# Mutating a minibinder against a DUF3455 domain-containing protein

The target was a DUF3455 domain-containing protein from Pseudomonadota.

Target sequence: MDTHSPSFSQDSLPDSVKVPAGHKVAMETVGMGEITYECKDKANAPGTVEWTFIGPKAALKDRSGKQVGTYYGPPATWEAKDGSKLTGTQQAIAPSGPGNLPFQLVKANPATGTGAMSGVAYIQRVALTGGVAPKSPCAAETRGRRDTVAYQADYIFWKAE

Starting binder: QLNLTPEQRRAYRYLKRAKIERGKLTENEKKIARKYFGELDSFYNSLGFYYDKDKGEFYDLIK

Backbone model:
């Protein structure tokens, strides 16, 4: 008999991205989508271009694969299907592997709307694949070009106990 | 651009410290930001903020 367990464990994560004691997992999601980058001039170095992060667009799915929300920005916004939303403040990141976005701990701002996001205190990004800047060249002749990269990450929502 | 007046340079350092220490700006710090930098997204992004000009709100620039 195989029963689905909601018992995500953060024990293997770097300490810097762990949610503080006194919190429990309220919701586990798999974020699947893309990050948009634009080849733009660096703010402090005119004439030098770089792939500049623009924002995410991802479906948030539960462990059964049912979509339960979206993640998009800017500003970075986690929105549940019921319309409740979070923004947040990044607390820490840590390397998760080459080519992948970092592990990330976000302290949630108070949710807007009442629903699944109400009372969420932290959003934790783990289990990452991809999402870093495109490998294609960003040079003066491609200024203004946008490109997207696929990524997947688990987003774990934590509430105070 | 790094061609800031002395007043703008002091404001930039003050706001940068606020971002590092708290990750957010107080209402007075938002007034200071808008006074010295207006709606210039590049300055706010370099401080680690996304500025929503329609709402007048600062959000952490989360990547």
């Amino acid at each position: 008999m195989d029963t689905h367990s909601p018992s995500f464990s953060q024990d293997s994560l770097p300490d810097s991205v762990k949610v503080p004691a006194g919190h429990k997992v309220a919701m586990e999601t798999v974020g699947m989508g893309e990050i948009t980058y634009e080849c733009k001039d660096k703010a402090n170095a005119p004439g030098t271009v770089e792939w500049t992060f623009i924002g995410p667009k991802a479906a948030l799915k539960d462990r059964s694969g049912k979509q339960v929300g979206t993640y998009y920005g800017p500003p970075a916004t986690w929105e549940a299907k019921d319309g409740s939303k979070l923004t947040g403040t990044q607390q820490a990141i840590a390397p998760s592997g080459p080519g992948n976005l970092p592990f990330q701990l976000v302290k949630a701002n108070p949710a807007t709307g009442t629903g699944a996001m109400s009372g969420v205190a932290y959003i934790q990004r783990v289990a990452l694949t991809g999402g870093v800047a495109p490998k294609s060249p960003c040079a003066a002749e491609t200024r203004g070009r946008r490109d997207t990269v696929a990524y997947q990450a688990d987003y774990i929502f934590w509430k105070a106990e | 651009q790094l061609n800031l007046t002395p007043e703008q340079r002091r404001a930039y350092r003050y706001l940068k410290r606020a971002k590092i220490e708290r990750g957010k700006l107080t209402e007075n710090e938002k007034k200071i930001a808008r006074k010295y930098f207006g709606e210039l997204d590049s300055f706010y992004n370099s401080l680690g903020f996304y500025y929503d000009k329609d709402k007048g709100e600062f959000y952490d620039l989360i990547k």

All structures and binding outcomes here were computed, not measured.

## The binder's strands and third helix

The first candidate carried Glu57→Asp, and the modelled complex suggested no change in binding. Neither side chain at this second-strand position held a steady target contact. Binder Ile62 picked up packing against target Thr89 without evident benefit, and the starting sequence remained the working design.

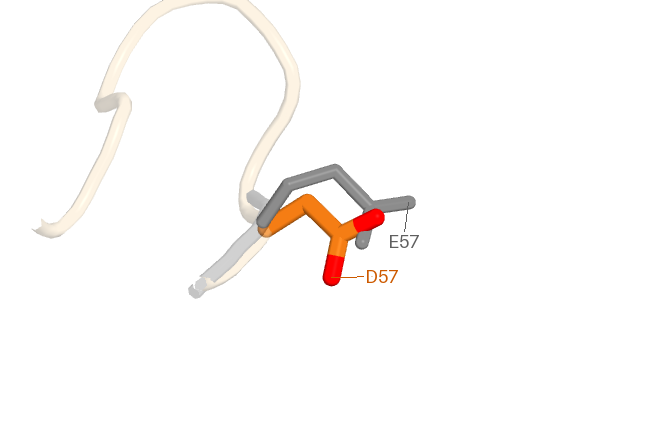
Glu57→Asp, old side chain gray and new orange; target residues, blue in these close-ups, are too distant to appear here. Here and below, any dashes link polar atoms that lie close in one sampled model; a bond that most other predictions lack is treated as absent in the text.

With Asn45→Arg, in the third helix, binding was predicted to be better. Asparagine had made no lasting contact, whereas arginine hydrogen-bonded to the backbone of target Phe53, probably because its longer side chain could reach that strand. This became the working design.

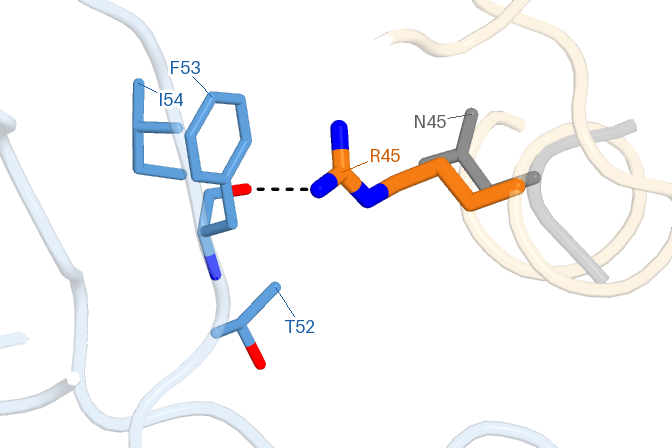
Asn45→Arg beside target Thr52, Phe53 and Ile54.

In the Pro6→Asp/Phe49→Tyr/Asp60→Phe/Lys63→Phe variant, the computed interaction was greatly weakened, and no reliable pose emerged. Binder Pro6 and Phe49 had lacked steady contacts. Its second-strand Asp60, however, had engaged target Thr89 and the Gln90 backbone, while its terminal Lys63 had rested on target Phe53 and made backbone hydrogen bonds to Gln104 and Arg125. Those two mutations were the likelier culprits.

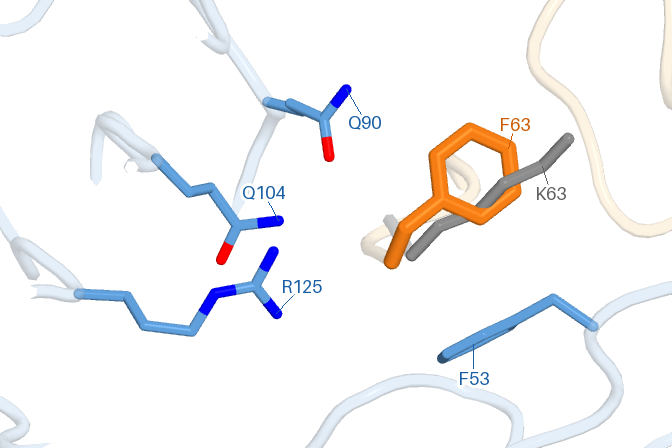
Lys63→Phe with target Phe53, Gln90, Gln104 and Arg125.

Leu40→Asn/Tyr50→Asp seemed favorable to binding in the model, and both joined the working design. Loop position 40 had no steady contact before or after. On the first strand, Asp50 lay against target Pro74 and Pro75 as tyrosine had, so the ring appeared dispensable. Binder Arg45 added a hydrogen bond to the target's Ile54 backbone, and binder Leu61 settled against target Phe53. These contacts might explain the gain, though neither mutation was tested alone.

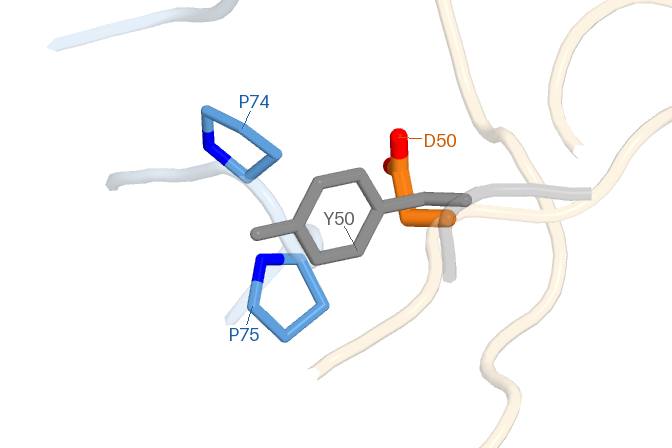
Tyr50→Asp beside target Pro74 and Pro75.

The Lys19→Leu/Arg45→Ser/Tyr59→Lys/Ile62→Ala candidate was modelled as a much weaker binder and could not be placed confidently. Binder Lys19 had held no contact, but Arg45 had bonded to the target backbone, Tyr59 had covered target Pro75 and Thr87, and Ile62 had nestled among target Ala76, Trp78, Gly88 and Val106. Hydrogen bonding and hydrophobic packing probably suffered together.

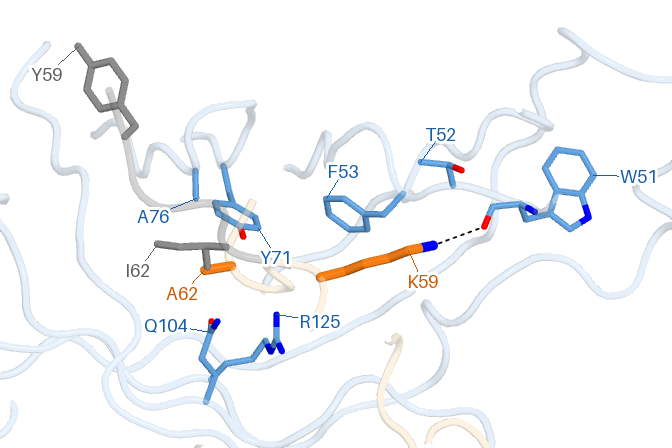
Ile62→Ala and Tyr59→Lys, with target residues including Phe53, Tyr71 and Ala76.

## Around target Thr87, Thr89 and Asn109

On the next prediction, Lys24→Gln/Glu57→Asp would leave binding about the same. Binder Lys24, in a loop, had hydrogen-bonded to target Asn109; glutamine's amide reached both Asn109 and Thr89, while binder position 57 stayed unengaged. The extra bond brought no clear advantage, and the pair was not kept.

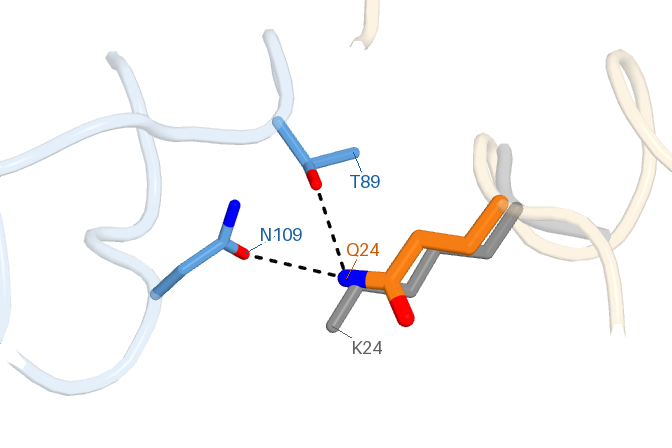
Lys24→Gln with target Thr89 and Asn109.

Modelling suggested that Tyr59→Ser/Ile62→His loosened binding greatly, leaving no trustworthy pose. Serine removed the ring that had met target Pro75 and Thr87, and histidine brought polarity to the position facing target Trp78 and Val106. Either could have spoiled the nonpolar packing.

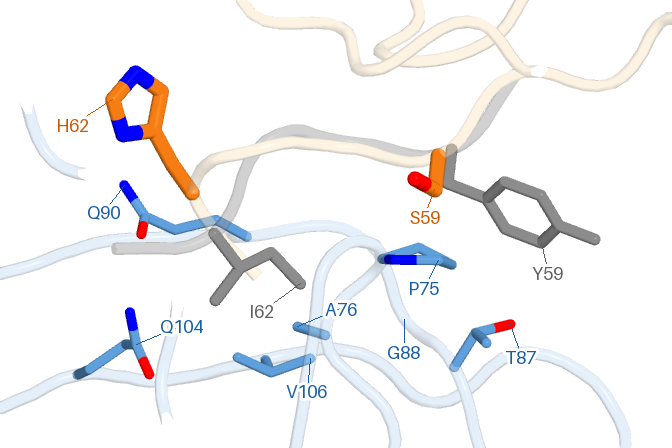
Ile62→His and Tyr59→Ser laid onto the earlier pose, near target Pro75, Ala76, Thr87 and Val106.

When Glu57→Asp was tried alone in the current working design, predicted binding was comparable. Again neither acid engaged the target steadily, so shortening the side chain presumably mattered little. The working design stood.

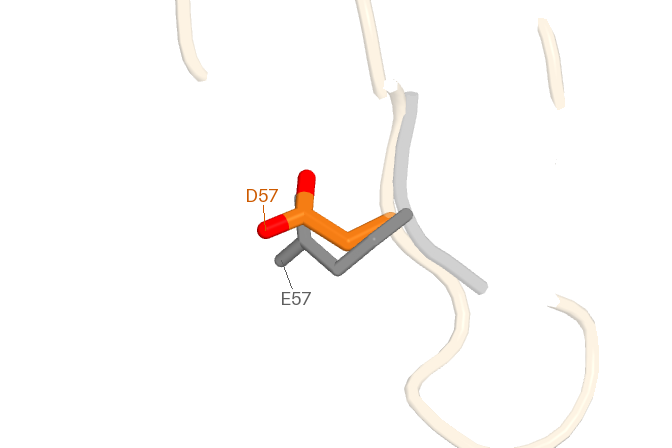
Glu57→Asp, with no target residue near enough to draw.

In the Tyr14→Ala/Lys24→Gln/Ser46→Asn/Glu57→Asp variant, the predicted interaction was strengthened, and all four mutations were carried forward. Binder Gln24 hydrogen-bonded to target Thr89 and Asn109 and also packed against Thr89. In the third helix, Asn46 rested on target Ala43, which serine had only grazed. Binder positions 14 and 57 made no steady contact. Since the mutations at 24 and 57 had been neutral together, the gain apparently needed Ala14, Asn46 or both.

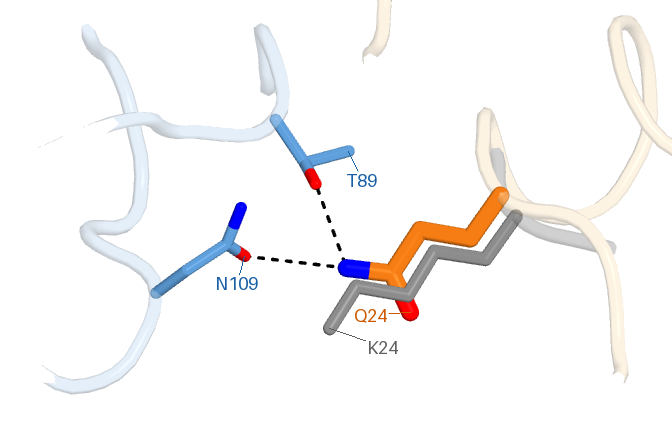
Lys24→Gln beside target Thr89 and Asn109.

## Around target Phe53, Trp78 and Gln90

Ile62→Pro, in the binder's tail, seemed highly unfavorable to modelled binding, with no dependable pose. Isoleucine's branched hydrocarbon had suited the patch formed by target Ala76, Trp78, Gly88 and Val106. Proline probably filled it poorly and may also have distorted the tail's backbone.

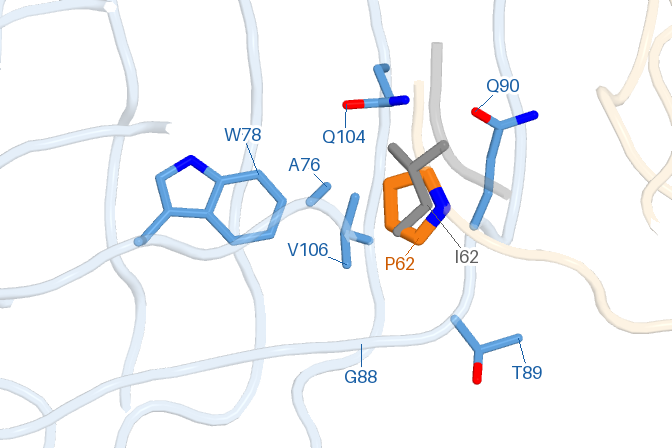
Ile62→Pro with target residues including Ala76, Trp78, Gly88 and Val106.

The Arg45→Gln variant, modelled with the target, looked a far weaker binder. Glutamine kept the hydrogen bond to the target's Phe53 backbone but lost the one to Ile54. Binder Gln24 also lost its packing on target Thr89 and its bond to Asn109. Arginine's length and multiple donors apparently secured the binder as an amide could not.

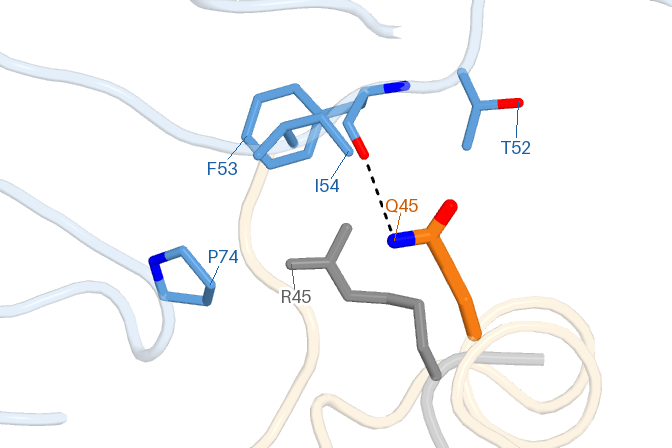
Arg45→Gln with target Thr52, Phe53, Ile54 and Pro74.

By prediction, Lys63→Phe alone would make binding much weaker. The ring still lay against target Phe53, and the residue's backbone still bonded to target Arg125, but its bond to Gln104 disappeared. Accommodating a rigid ring may have displaced the end of the chain.

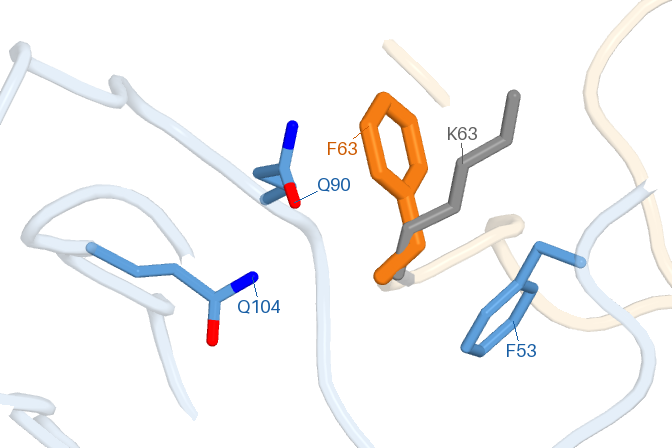
Lys63→Phe beside target Phe53, Gln90 and Gln104.

The modelled complex suggested that Asp60→Leu loosened binding sharply. Leucine preserved packing on target Thr89, but the hydrogen bond to the Gln90 backbone went, as did binder Gln24's contacts with target Thr89 and Asn109. This spot seemed to need a hydrogen-bond acceptor, which leucine's side chain lacks.

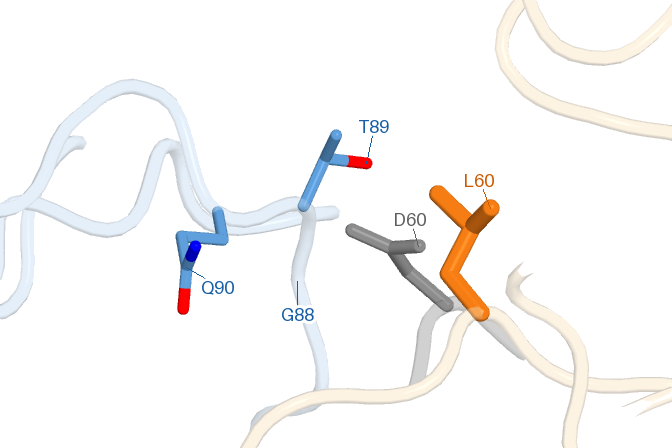
Asp60→Leu with target Gly88, Thr89 and Gln90.

With Asp60→Lys/Lys63→Arg, binding was expected to be far poorer, and the pose was uncertain. Arginine conserved the charge beside target Phe53, whereas lysine reversed it beside target Thr89 and Gln90. Losing aspartate was the more obvious suspect, but the two effects were not separated.

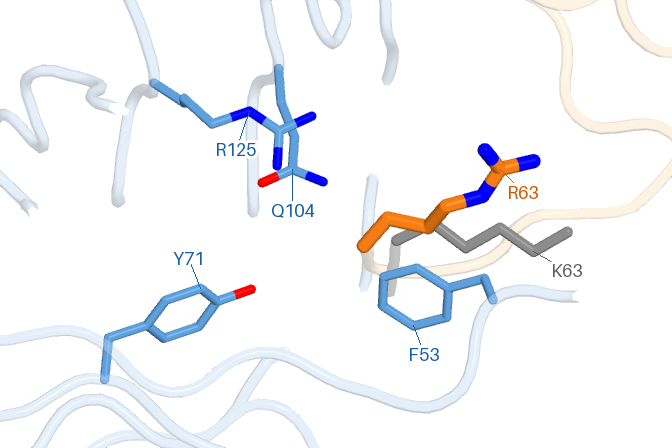
Lys63→Arg with target Phe53, Tyr71, Gln104 and Arg125.

## The binder's helices and the contacts at target Thr89

In the Arg9→Tyr variant, the computed interaction was severely weakened. Neither residue at this first-helix position touched the target steadily, yet the pose shifted and binder Gln24 lost hold of target Thr89 and Asn109. The contacts did not explain the shift.

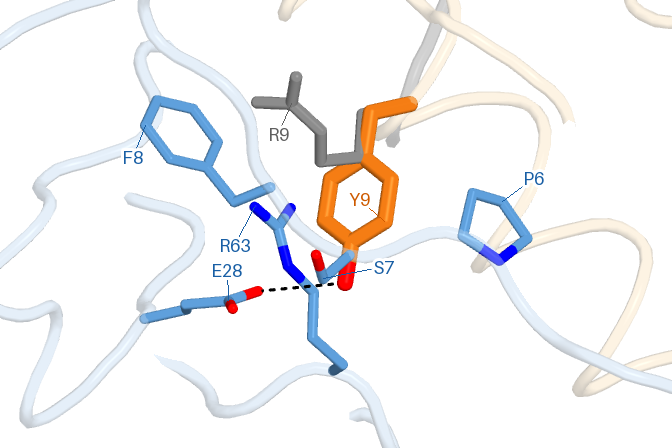
Arg9→Tyr, the old binder laid onto the new pose, with target Pro6, Ser7, Phe8, Glu28 and Arg63.

Arg45→Gly/Asp60→Ser appeared very unfavorable to predicted binding and gave no convincing pose. Both original residues had hydrogen-bonded to the target backbone, arginine at Phe53 and Ile54 and aspartate at Gln90. Their smaller replacements probably could not span those gaps.

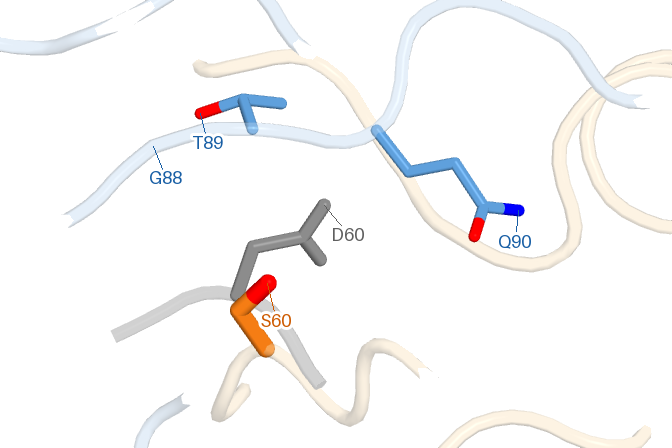
Asp60→Ser with target Gly88, Thr89 and Gln90.

The Arg22→Glu/Gln24→Gly/Tyr59→Arg/Lys63→Asp candidate was modelled as a much weaker binder, of uncertain placement. Binder Arg22 had only brushed target Thr89, but Gln24 had bridged target Thr89 and Asn109, Tyr59 had covered target Pro75 and Thr87, and Lys63 had met target Phe53. Lost contacts and two charge reversals could all have contributed.

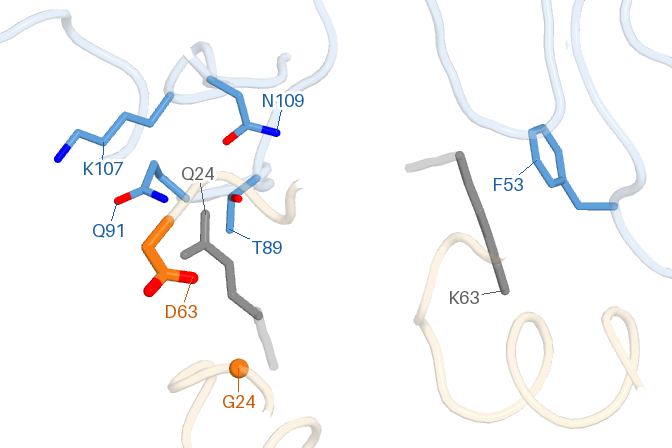
Lys63→Asp and Gln24→Gly laid onto the earlier pose, with target residues including Phe53, Thr89 and Asn109.

On its prediction, Gly23→Tyr/Asp50→Leu/Asp60→Gly/Ile62→Val would make binding far weaker, with no reliable pose. The mutations added bulk to a loop skimming target Thr89, changed the partner of target Pro74 and Pro75, removed the aspartate at target Gln90, and trimmed the side chain facing target Trp78. Losing binder Asp60 was a plausible cause, though the others could not be cleared.

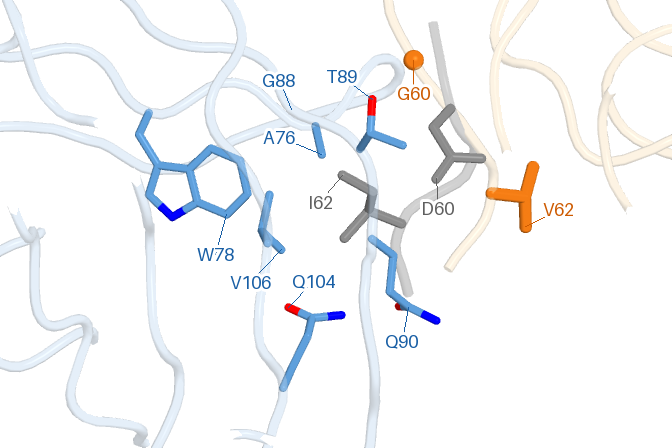
Ile62→Val and Asp60→Gly laid onto the earlier pose, near target Trp78, Thr89, Gln90 and Val106.

## The whole interface

The best design carried Tyr14→Ala/Lys24→Gln/Leu40→Asn/Asn45→Arg/Ser46→Asn/Tyr50→Asp/Glu57→Asp and was predicted to bind far better than the start.

Final binder: QLNLTPEQRRAYRALKRAKIERGQLTENEKKIARKYFGENDSFYRNLGFDYDKDKGDFYDLIK

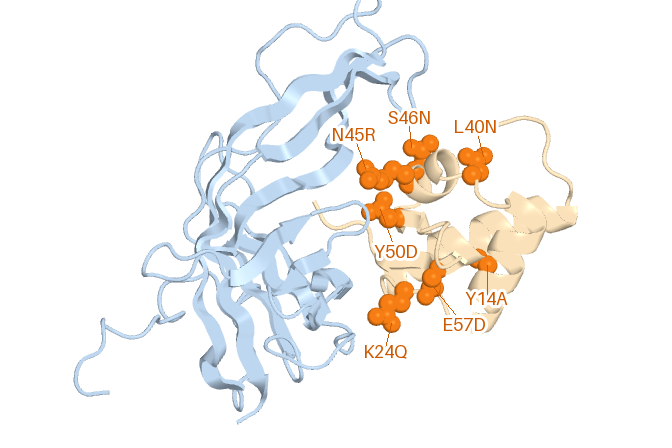
The final complex, target pale blue and binder pale orange, with side chains that differ from the start as orange spheres.

The predictions favored hydrogen bonds to the target backbone combined with nonpolar packing. Binder position 45 did best with arginine, a long donor reaching target Phe53 and Ile54, and position 60 with aspartate, a short acceptor at target Gln90. Position 62 favored hydrophobic isoleucine against target Trp78 and Val106, and position 63 flexible lysine along target Phe53, its backbone bonded to target Gln104 and Arg125. Binder Tyr59's ring also looked worth keeping, though it was never mutated alone.

Around these, binder Gln24, Asn46, Asp50 and Leu61 supplied supporting contacts, and position 57 accepted either acid. The models argued against shortening Arg45, making Asp60 nonpolar, or putting proline at 62 or phenylalanine at 63. They also disfavored tyrosine at binder position 9, a reminder that a residue without steady contacts was not necessarily free to change.